How can a binder grip a surface that mixes positive charge with small nonpolar patches? This site on cytochrome b-c1 complex subunit 7, from flowering plants (Mesangiospermae), sets arginines and lysines among alanine, valine and leucine side chains. Covering it means displacing water from charged groups while fitting the contours of helices and loops.

Target sequence: MASLLKAFIDPKKNFLARMHMKAISTRLRRYGLRYDDLYDQYYSMDIKEAMNRLPREVVDARNQRLKRAMDLSMKHEYLPKDLQAVQTPFRGYLQDMLALG

The binder is a nanobody with this starting sequence: EVQLVESGGGLVQPGGSLRLSCAASGFSVSTNPMGWFRQAPGQEREFVAWIDPYDFEKWYSDSAKGRFTISRDNAKNTVYLQMNSLKPEDTGVYFCAKKDDEYGEYYTKYSWGQGTQVTVSS

Here is the predicted structure of the unmutated complex.
Amino acid sequence: MASLLKAFIDPKKNFLARMHMKAISTRLRRYGLRYDDLYDQYYSMDIKEAMNRLPREVVDARNQRLKRAMDLSMKHEYLPKDLQAVQTPFRGYLQDMLALG
Amino acid sequence: EVQLVESGGGLVQPGGSLRLSCAASGFSVSTNPMGWFRQAPGQEREFVAWIDPYDFEKWYSDSAKGRFTISRDNAKNTVYLQMNSLKPEDTGVYFCAKKDDEYGEYYTKYSWGQGTQVTVSS
Repeated sequence: MASLLKAFIDPKKNFLARMHMKAISTRLRRYGLRYDDLYDQYYSMDIKEAMNRLPREVVDARNQRLKRAMDLSMKHEYLPKDLQAVQTPFRGYLQDMLALG
Repeated sequence: EVQLVESGGGLVQPGGSLRLSCAASGFSVSTNPMGWFRQAPGQEREFVAWIDPYDFEKWYSDSAKGRFTISRDNAKNTVYLQMNSLKPEDTGVYFCAKKDDEYGEYYTKYSWGQGTQVTVSS
């Protein structure tokens, strides 16, 4: 289901969607975040349940990225450009779990 | 087993061009973020270029931007670095890298190739 939705919503086919996704990618890379890190488990019970099904290593990695992003934000800093470049902001881990539930 | 084999390095005069190749095995370049780093003697490896199949942008260091182009050929499972307008400061060993994290580890881990020497001198 999630893969079929991604096929119908392809930002490469829409210039404005590509510019929006580029802006999101740039901001996520600056703080070393993934898009799925932005879901807040205290915002929705569906998100909380999906978070509970994740492997421990995925949850630990998410928490570490969030801690780093908070530290960078408090210091008004970004990741070094080299590290920004190698981030994978759109590589998901949560959306498949939400689709299952 | 993940393997990365670089080729295409050599000796070139300033202003010249080289095309580096990174033949990958054990994984698909179409679904894995990959890139190029370089290392001069006595220096740390420095980022050069990056391609992420899940992003529209290719990413370059300030020194590479405008001169180097990263690309990939999914049918050959190979990533390329086209280097134009080469300068003596581009001299070094160029390494192909694959990002190893699937779910985003705190520190970025790479699989590396053996490297290919690029020497730019008159």

The structures here are computed rather than measured, so every effect on binding is a prediction too. Residues are numbered sequentially along each chain, not by an antibody scheme. Each mutant is made from, and compared with, the baseline, the best design so far.

What does p.Trp50Met do in the binder's CDR2?

Result: It is predicted to be harmful, and the baseline stands. Trp50 rests against target Ala85 and Val86, whereas the mutant cannot be placed reliably on the target. A broad, rigid ring probably covers these small side chains better than flexible methionine does.

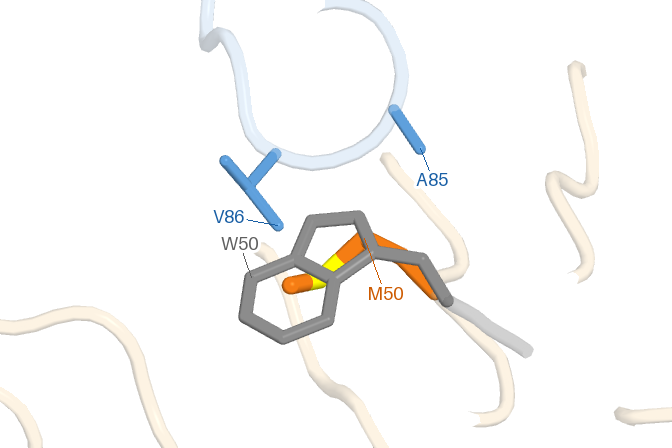
The p.Trp50Met site, with the old side chain in gray, the new one in orange, and target Ala85 and Val86 in blue. Throughout, dashed lines are the polar contacts of just the one model drawn; some don't hold up in repeat predictions, and the text doesn't count them.

Does shortening an acidic CDR3 side chain, p.Glu105Asp, matter?

Result: Computed binding is about unchanged, so Glu105 stays. Glutamate only grazes target Ala61 and Arg65, while aspartate forms a salt bridge with target Arg34 and a hydrogen bond to Thr88. The contacts do not explain why these additions bring no gain.

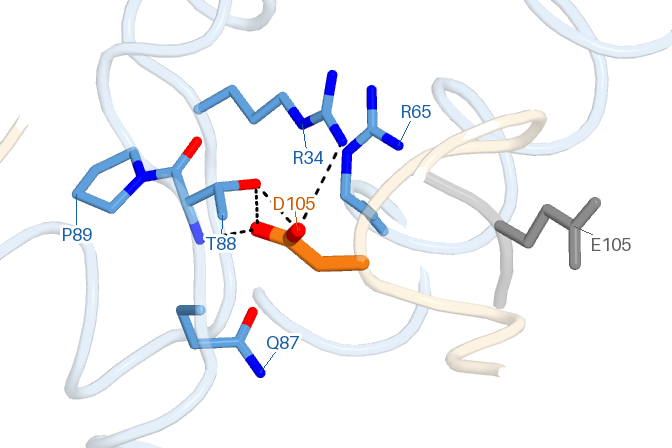
The p.Glu105Asp site near target Arg34, Arg65 and Thr88, with the old binder laid onto the new pose.

What follows when CDR3 acquires a side chain through p.Gly104Asp?

Result: Computed binding goes up, and this mutant becomes the baseline. Gly104 offers only a backbone hydrogen bond to target Arg65. Aspartate forms a salt bridge with target Arg34, lies against Gln87 and Thr88, and hydrogen-bonds to both the side chain and backbone of Thr88, while its own backbone bonds to Arg68.

Nearby, binder Tyr103 reaches target Ala61, and the backbone of binder Glu105 bonds to target Arg68. This network apparently outweighs the salt bridges lost from binder Glu57 to target Lys22 and from binder Asp101 to target Arg34.

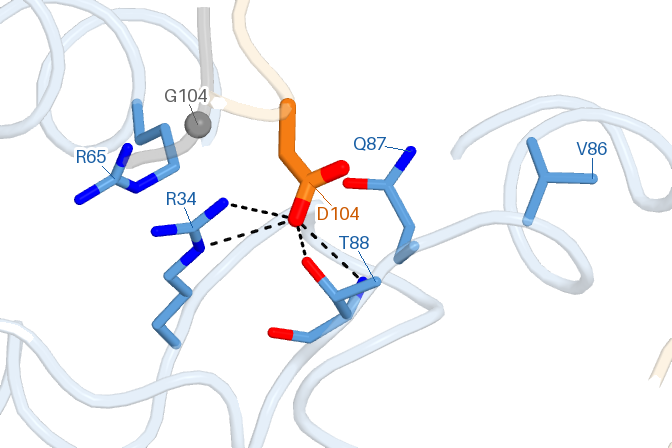
The p.Gly104Asp site with target Arg34, Arg65, Gln87 and Thr88.

How does p.Tyr54Ala/p.Tyr106His, which replaces tyrosines in CDR2 and CDR3, fare?

Result: It is expected to be a much weaker binder and is set aside. In the baseline, Tyr54 lies against target Phe90 and Arg91 and hydrogen-bonds to the latter, while Tyr106 leans on target Arg68. The mutant has no dependable modelled pose. Lost aromatic surface is a plausible cause, but neither mutation can be blamed individually.

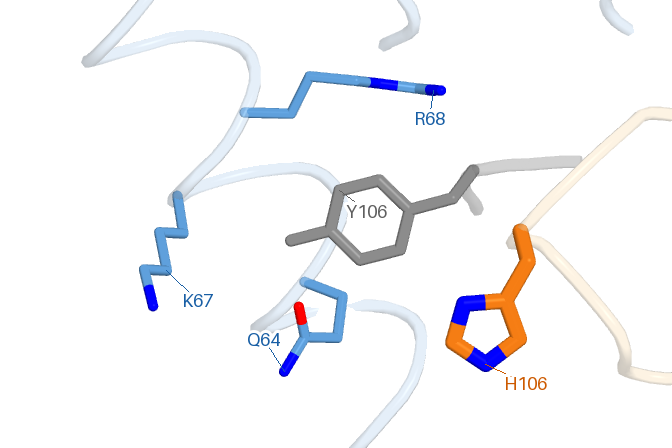
The p.Tyr106His site near target Gln64, Lys67 and Arg68, with the mutant laid onto the baseline's pose.

What is the effect of p.Tyr106Leu/p.Thr108Pro in CDR3?

Result: The pair is predicted to be helpful, and both mutations enter the baseline. Leu106 only brushes target Arg68, where tyrosine makes fuller contact. Pro108, however, settles onto target Leu83 and Val86, which threonine scarcely reaches, and binder Glu105 gains contact with target Gln64. Proline's nonpolar ring may suit this hydrophobic patch, although the gain belongs to the two mutations together.

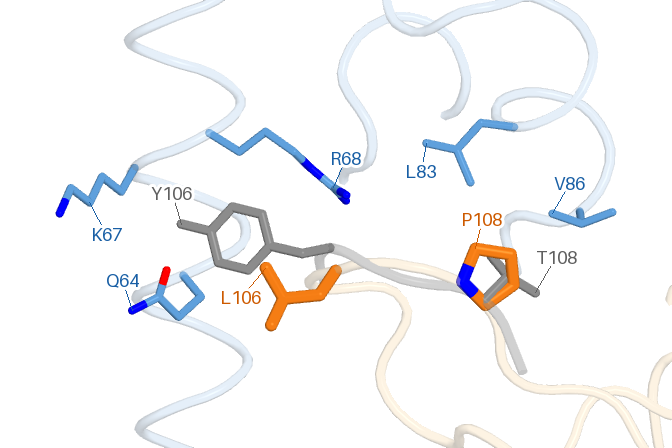
The p.Tyr106Leu/p.Thr108Pro sites with target Gln64, Arg68, Leu83 and Val86.

What happens when p.Glu105Tyr exchanges a CDR3 acid for an aromatic ring?

Result: Computed binding goes down, and the baseline keeps glutamate. Glu105 now touches target Ala61 and Gln64, whereas tyrosine retains only Ala61. Since aspartate is tolerated here, the cost may come from adding bulk or removing negative charge near the target's arginines.

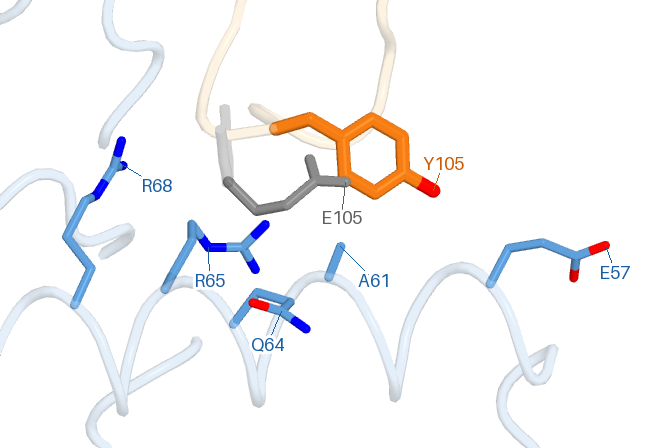
The p.Glu105Tyr site with target Ala61, Gln64, Arg65 and Arg68.

How does the binder respond to p.Tyr107Pro in CDR3?

Result: This mutant is expected to be a stronger binder and takes over as the baseline. Neither residue at position 107 makes lasting contact with the target. Instead, neighboring Leu106 closes onto target Arg68 and Leu83, while binder Glu105 releases target Ala61 and Gln64. Proline restricts backbone rotation, so it may act indirectly by favoring a loop shape that fits.

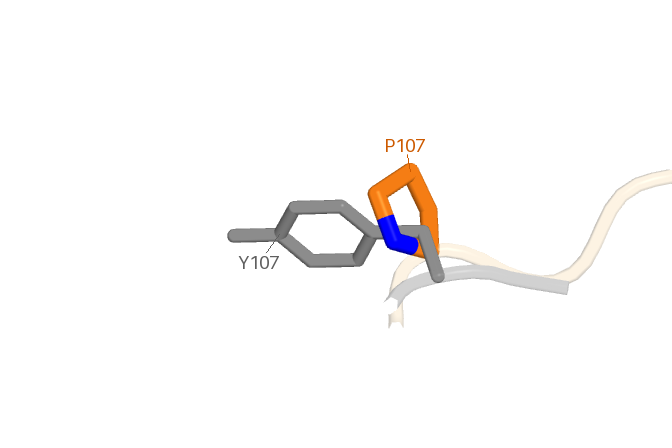
The p.Tyr107Pro site, with no target residue close enough to be drawn.

What does returning to glycine with p.Asp104Gly do in this version of CDR3?

Result: Computed binding goes down sharply, so Asp104 remains. Glycine preserves the backbone hydrogen bond to target Arg68 but gives up the Arg34 salt bridge, the packing against Gln87 and Thr88, and the hydrogen bonds to Thr88. Binder Tyr54 also loses touch with Thr88. This suggests that the aspartate side chain anchors the loop.

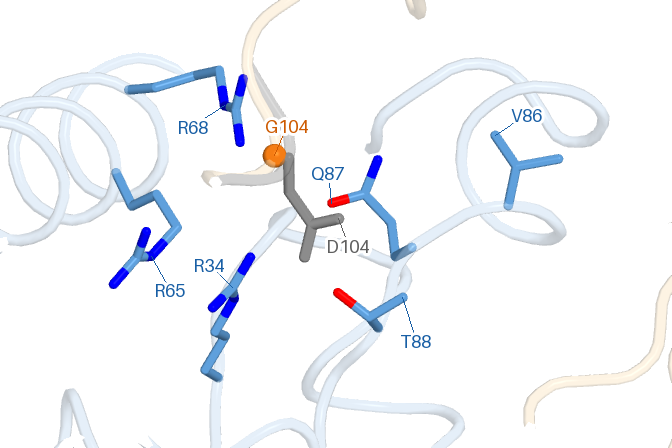
The p.Asp104Gly site with target Arg34, Arg68, Gln87 and Thr88.

What comes of p.Trp59Phe/p.Lys99Gln, spanning CDR2 and CDR3?

Result: The combination is predicted to be very harmful and is not kept. Phe59 covers target Arg29 and Ala85 as tryptophan does, and Gln99 preserves lysine's hydrogen bond to the backbone of target Val86. The only contact lost is a salt bridge from framework Asp62 to target Lys81. That hardly explains so large a drop, and the share of each mutation is unresolved.

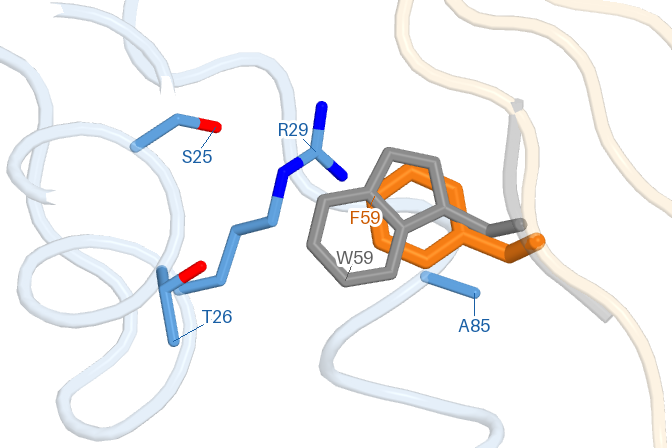
The p.Trp59Phe site with target Ser25, Thr26, Arg29 and Ala85.

Does lengthening an acidic CDR2 side chain, p.Asp55Glu, matter?

Result: The mutant is expected to be a weaker binder, leaving the baseline in place. Either acid hydrogen-bonds to target Ser25, pairs with Arg29 and touches Phe90. Elsewhere, though, binder Pro33, Tyr54 and Asp62 lose their respective contacts with target Thr88, Phe90 and Lys81. Accommodating the extra methylene may push the surrounding interface out of register.

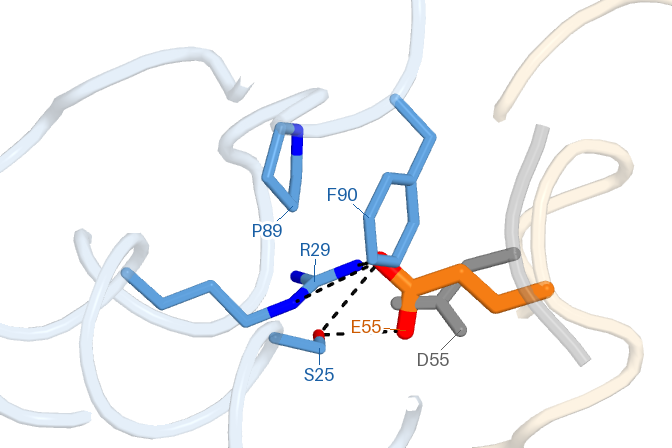
The p.Asp55Glu site with target Ser25, Arg29, Pro89 and Phe90.

What happens when p.Asp104Asn turns a CDR3 acid into an amide?

Result: The mutation is predicted to be harmful, and aspartate is retained. Asparagine keeps the hydrogen bonds to target Arg68 and Thr88 and the contact with Gln87. It lacks the Arg34 salt bridge, and neither it nor binder Tyr54 packs against Thr88. The penalty is smaller than with glycine, suggesting that both charge and hydrogen bonding contribute.

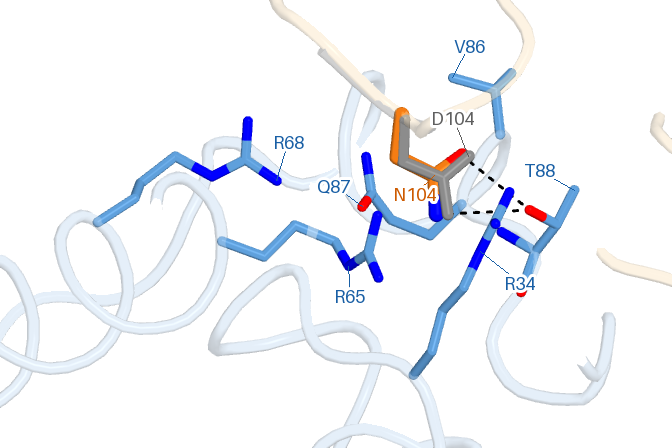
The p.Asp104Asn site with target Arg34, Arg68, Gln87 and Thr88.

How does the aromatic exchange p.Trp59Tyr in CDR2 fare?

Result: It is predicted to be harmless but no improvement, so the baseline holds. Tyrosine maintains tryptophan's contacts with target Arg29 and Ala85 and adds hydrogen bonds to Ser25 and Arg29. Those bonds may merely repay the cost of stripping water from the polar groups.

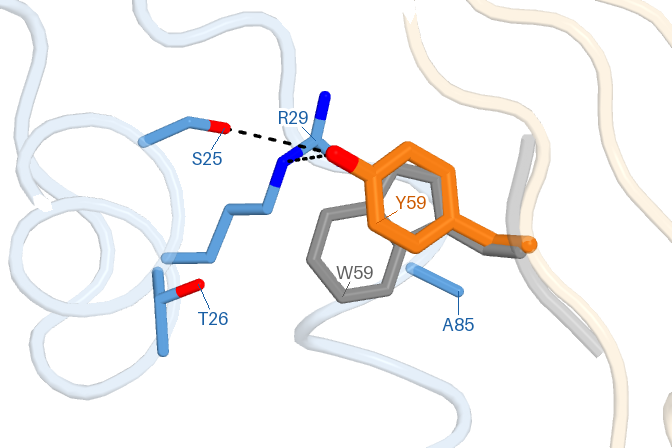
The p.Trp59Tyr site with target Ser25, Thr26, Arg29 and Ala85.

What does the charge reversal p.Asp101Arg do in CDR3?

Result: Computed binding goes down steeply, and the mutant is dropped. Asp101 makes only glancing contact with target Arg91, yet with arginine the binder finds no reliable placement. A longer, positive side chain is plausibly repelled by this arginine-rich surface, so even a peripheral position can constrain the design.

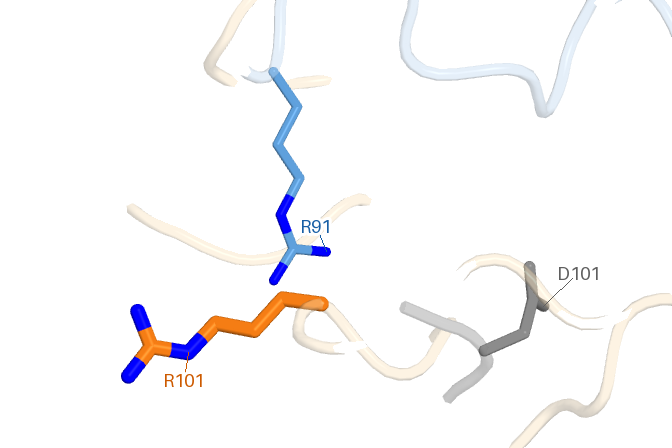
The p.Asp101Arg site near target Arg91, with the mutant laid onto the baseline's pose.

What if two CDR2 residues trade places, as in p.Trp50Asp/p.Asp52Trp?

Result: A much weaker binder is expected, and the baseline is unchanged. Asp50 scarcely reaches target Ala85 and Val86, which tryptophan covers. Trp52 touches target Thr88 and Arg91 but forfeits aspartate's salt bridge to Arg29.

Binder Glu57 picks up target Ser25 and Arg29, and binder Pro53 meets target Phe90. Meanwhile, binder Phe47 leaves target Asp82, and binder Tyr54 loses its packing against target Thr88 and Arg91. The ring and the charge seem better matched to their original neighbors, though their separate effects are unknown.

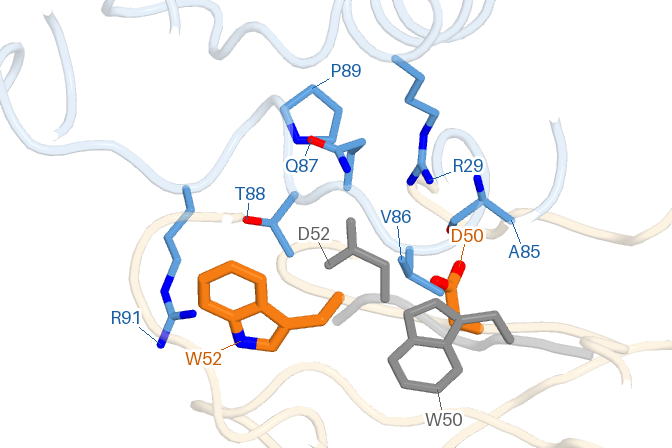
The p.Trp50Asp/p.Asp52Trp sites with target Arg29, Ala85, Val86, Thr88 and Arg91.

What follows from placing asparagines in CDR3 with p.Glu105Asn/p.Tyr110Asn?

Result: Together they are predicted to be very harmful, and neither is adopted. Baseline Glu105 only skims target Arg68, as Tyr110 does target Val86, and the mutant's pose is uncertain. Such light contacts do not explain the loss, which might reflect reduced negative charge or altered support for the loop.

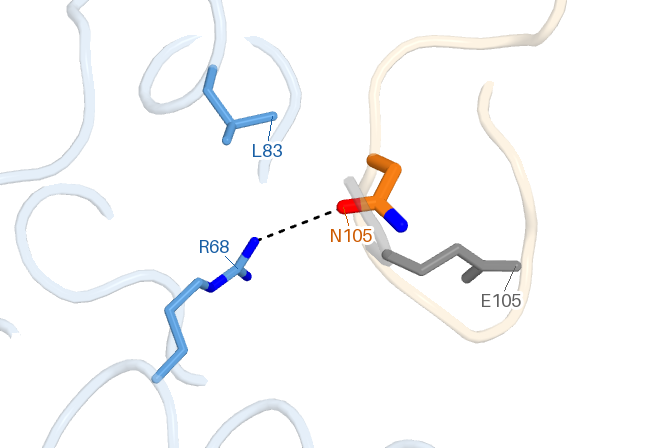
The p.Glu105Asn site with target Arg68 and Leu83.

What is the effect of exchanging a CDR2 ring for an acid, p.Trp59Asp?

Result: Computed binding stays about level, and the baseline keeps Trp59. Aspartate still touches target Ala85 and replaces packing against Arg29 with a salt bridge. Arginine offers both a flat surface and a charge, so one kind of interaction may substitute for the other.

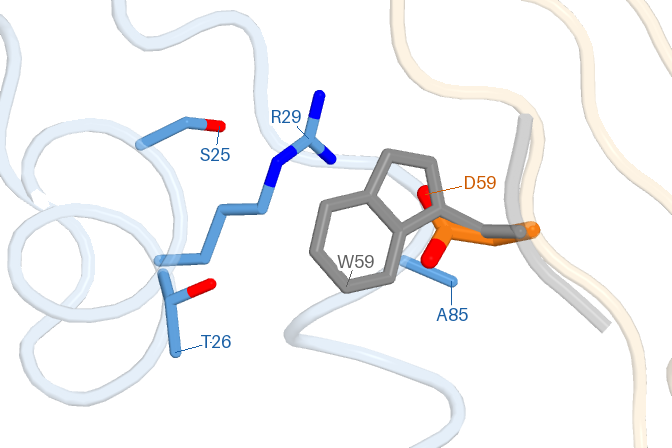
The p.Trp59Asp site with target Ser25, Thr26, Arg29 and Ala85.

The best design overall carries p.Gly104Asp/p.Tyr106Leu/p.Tyr107Pro/p.Thr108Pro. It is expected to be a much stronger binder than the starting nanobody, and its interface is modelled with confidence.

Final sequence: EVQLVESGGGLVQPGGSLRLSCAASGFSVSTNPMGWFRQAPGQEREFVAWIDPYDFEKWYSDSAKGRFTISRDNAKNTVYLQMNSLKPEDTGVYFCAKKDDEYDELPPKYSWGQGTQVTVSS

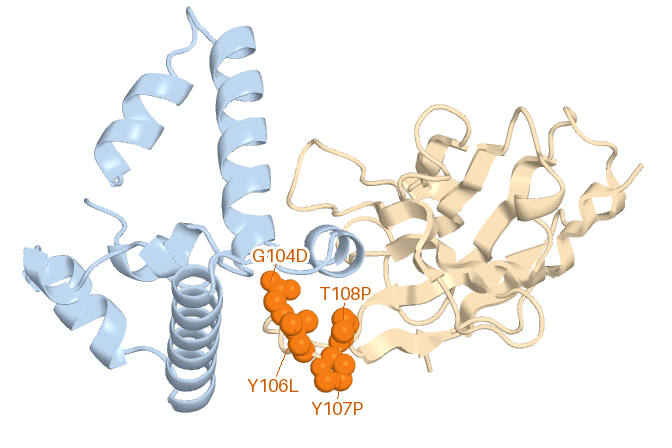
The whole final complex, with the target in pale blue, the binder in pale orange, and side chains that differ from the start as orange spheres.

The predictions favor short acids placed precisely against this target's arginines. The clearest case is binder Asp104, which links target Arg34 and Thr88 and outperforms both asparagine and glycine. Binder Asp52 and Asp55 meet target Arg29, with aspartate preferred over glutamate at 55.

Around these charges, the favored design supplies nonpolar cover: binder Trp50 on target Ala85 and Val86, Tyr54 on target Phe90 and Arg91, and Leu106 and Pro108 around target Leu83. Proline is also favored at binder position 107, probably for loop shape, while position 59 accepts tryptophan, tyrosine or aspartate.

The predictions argue against methionine at binder position 50, arginine at 101, tyrosine at 105, and swapping residues 50 and 52. Binder Tyr54, Lys99 and Tyr110 are prudent to keep, although the evidence against changing them comes only from paired mutations.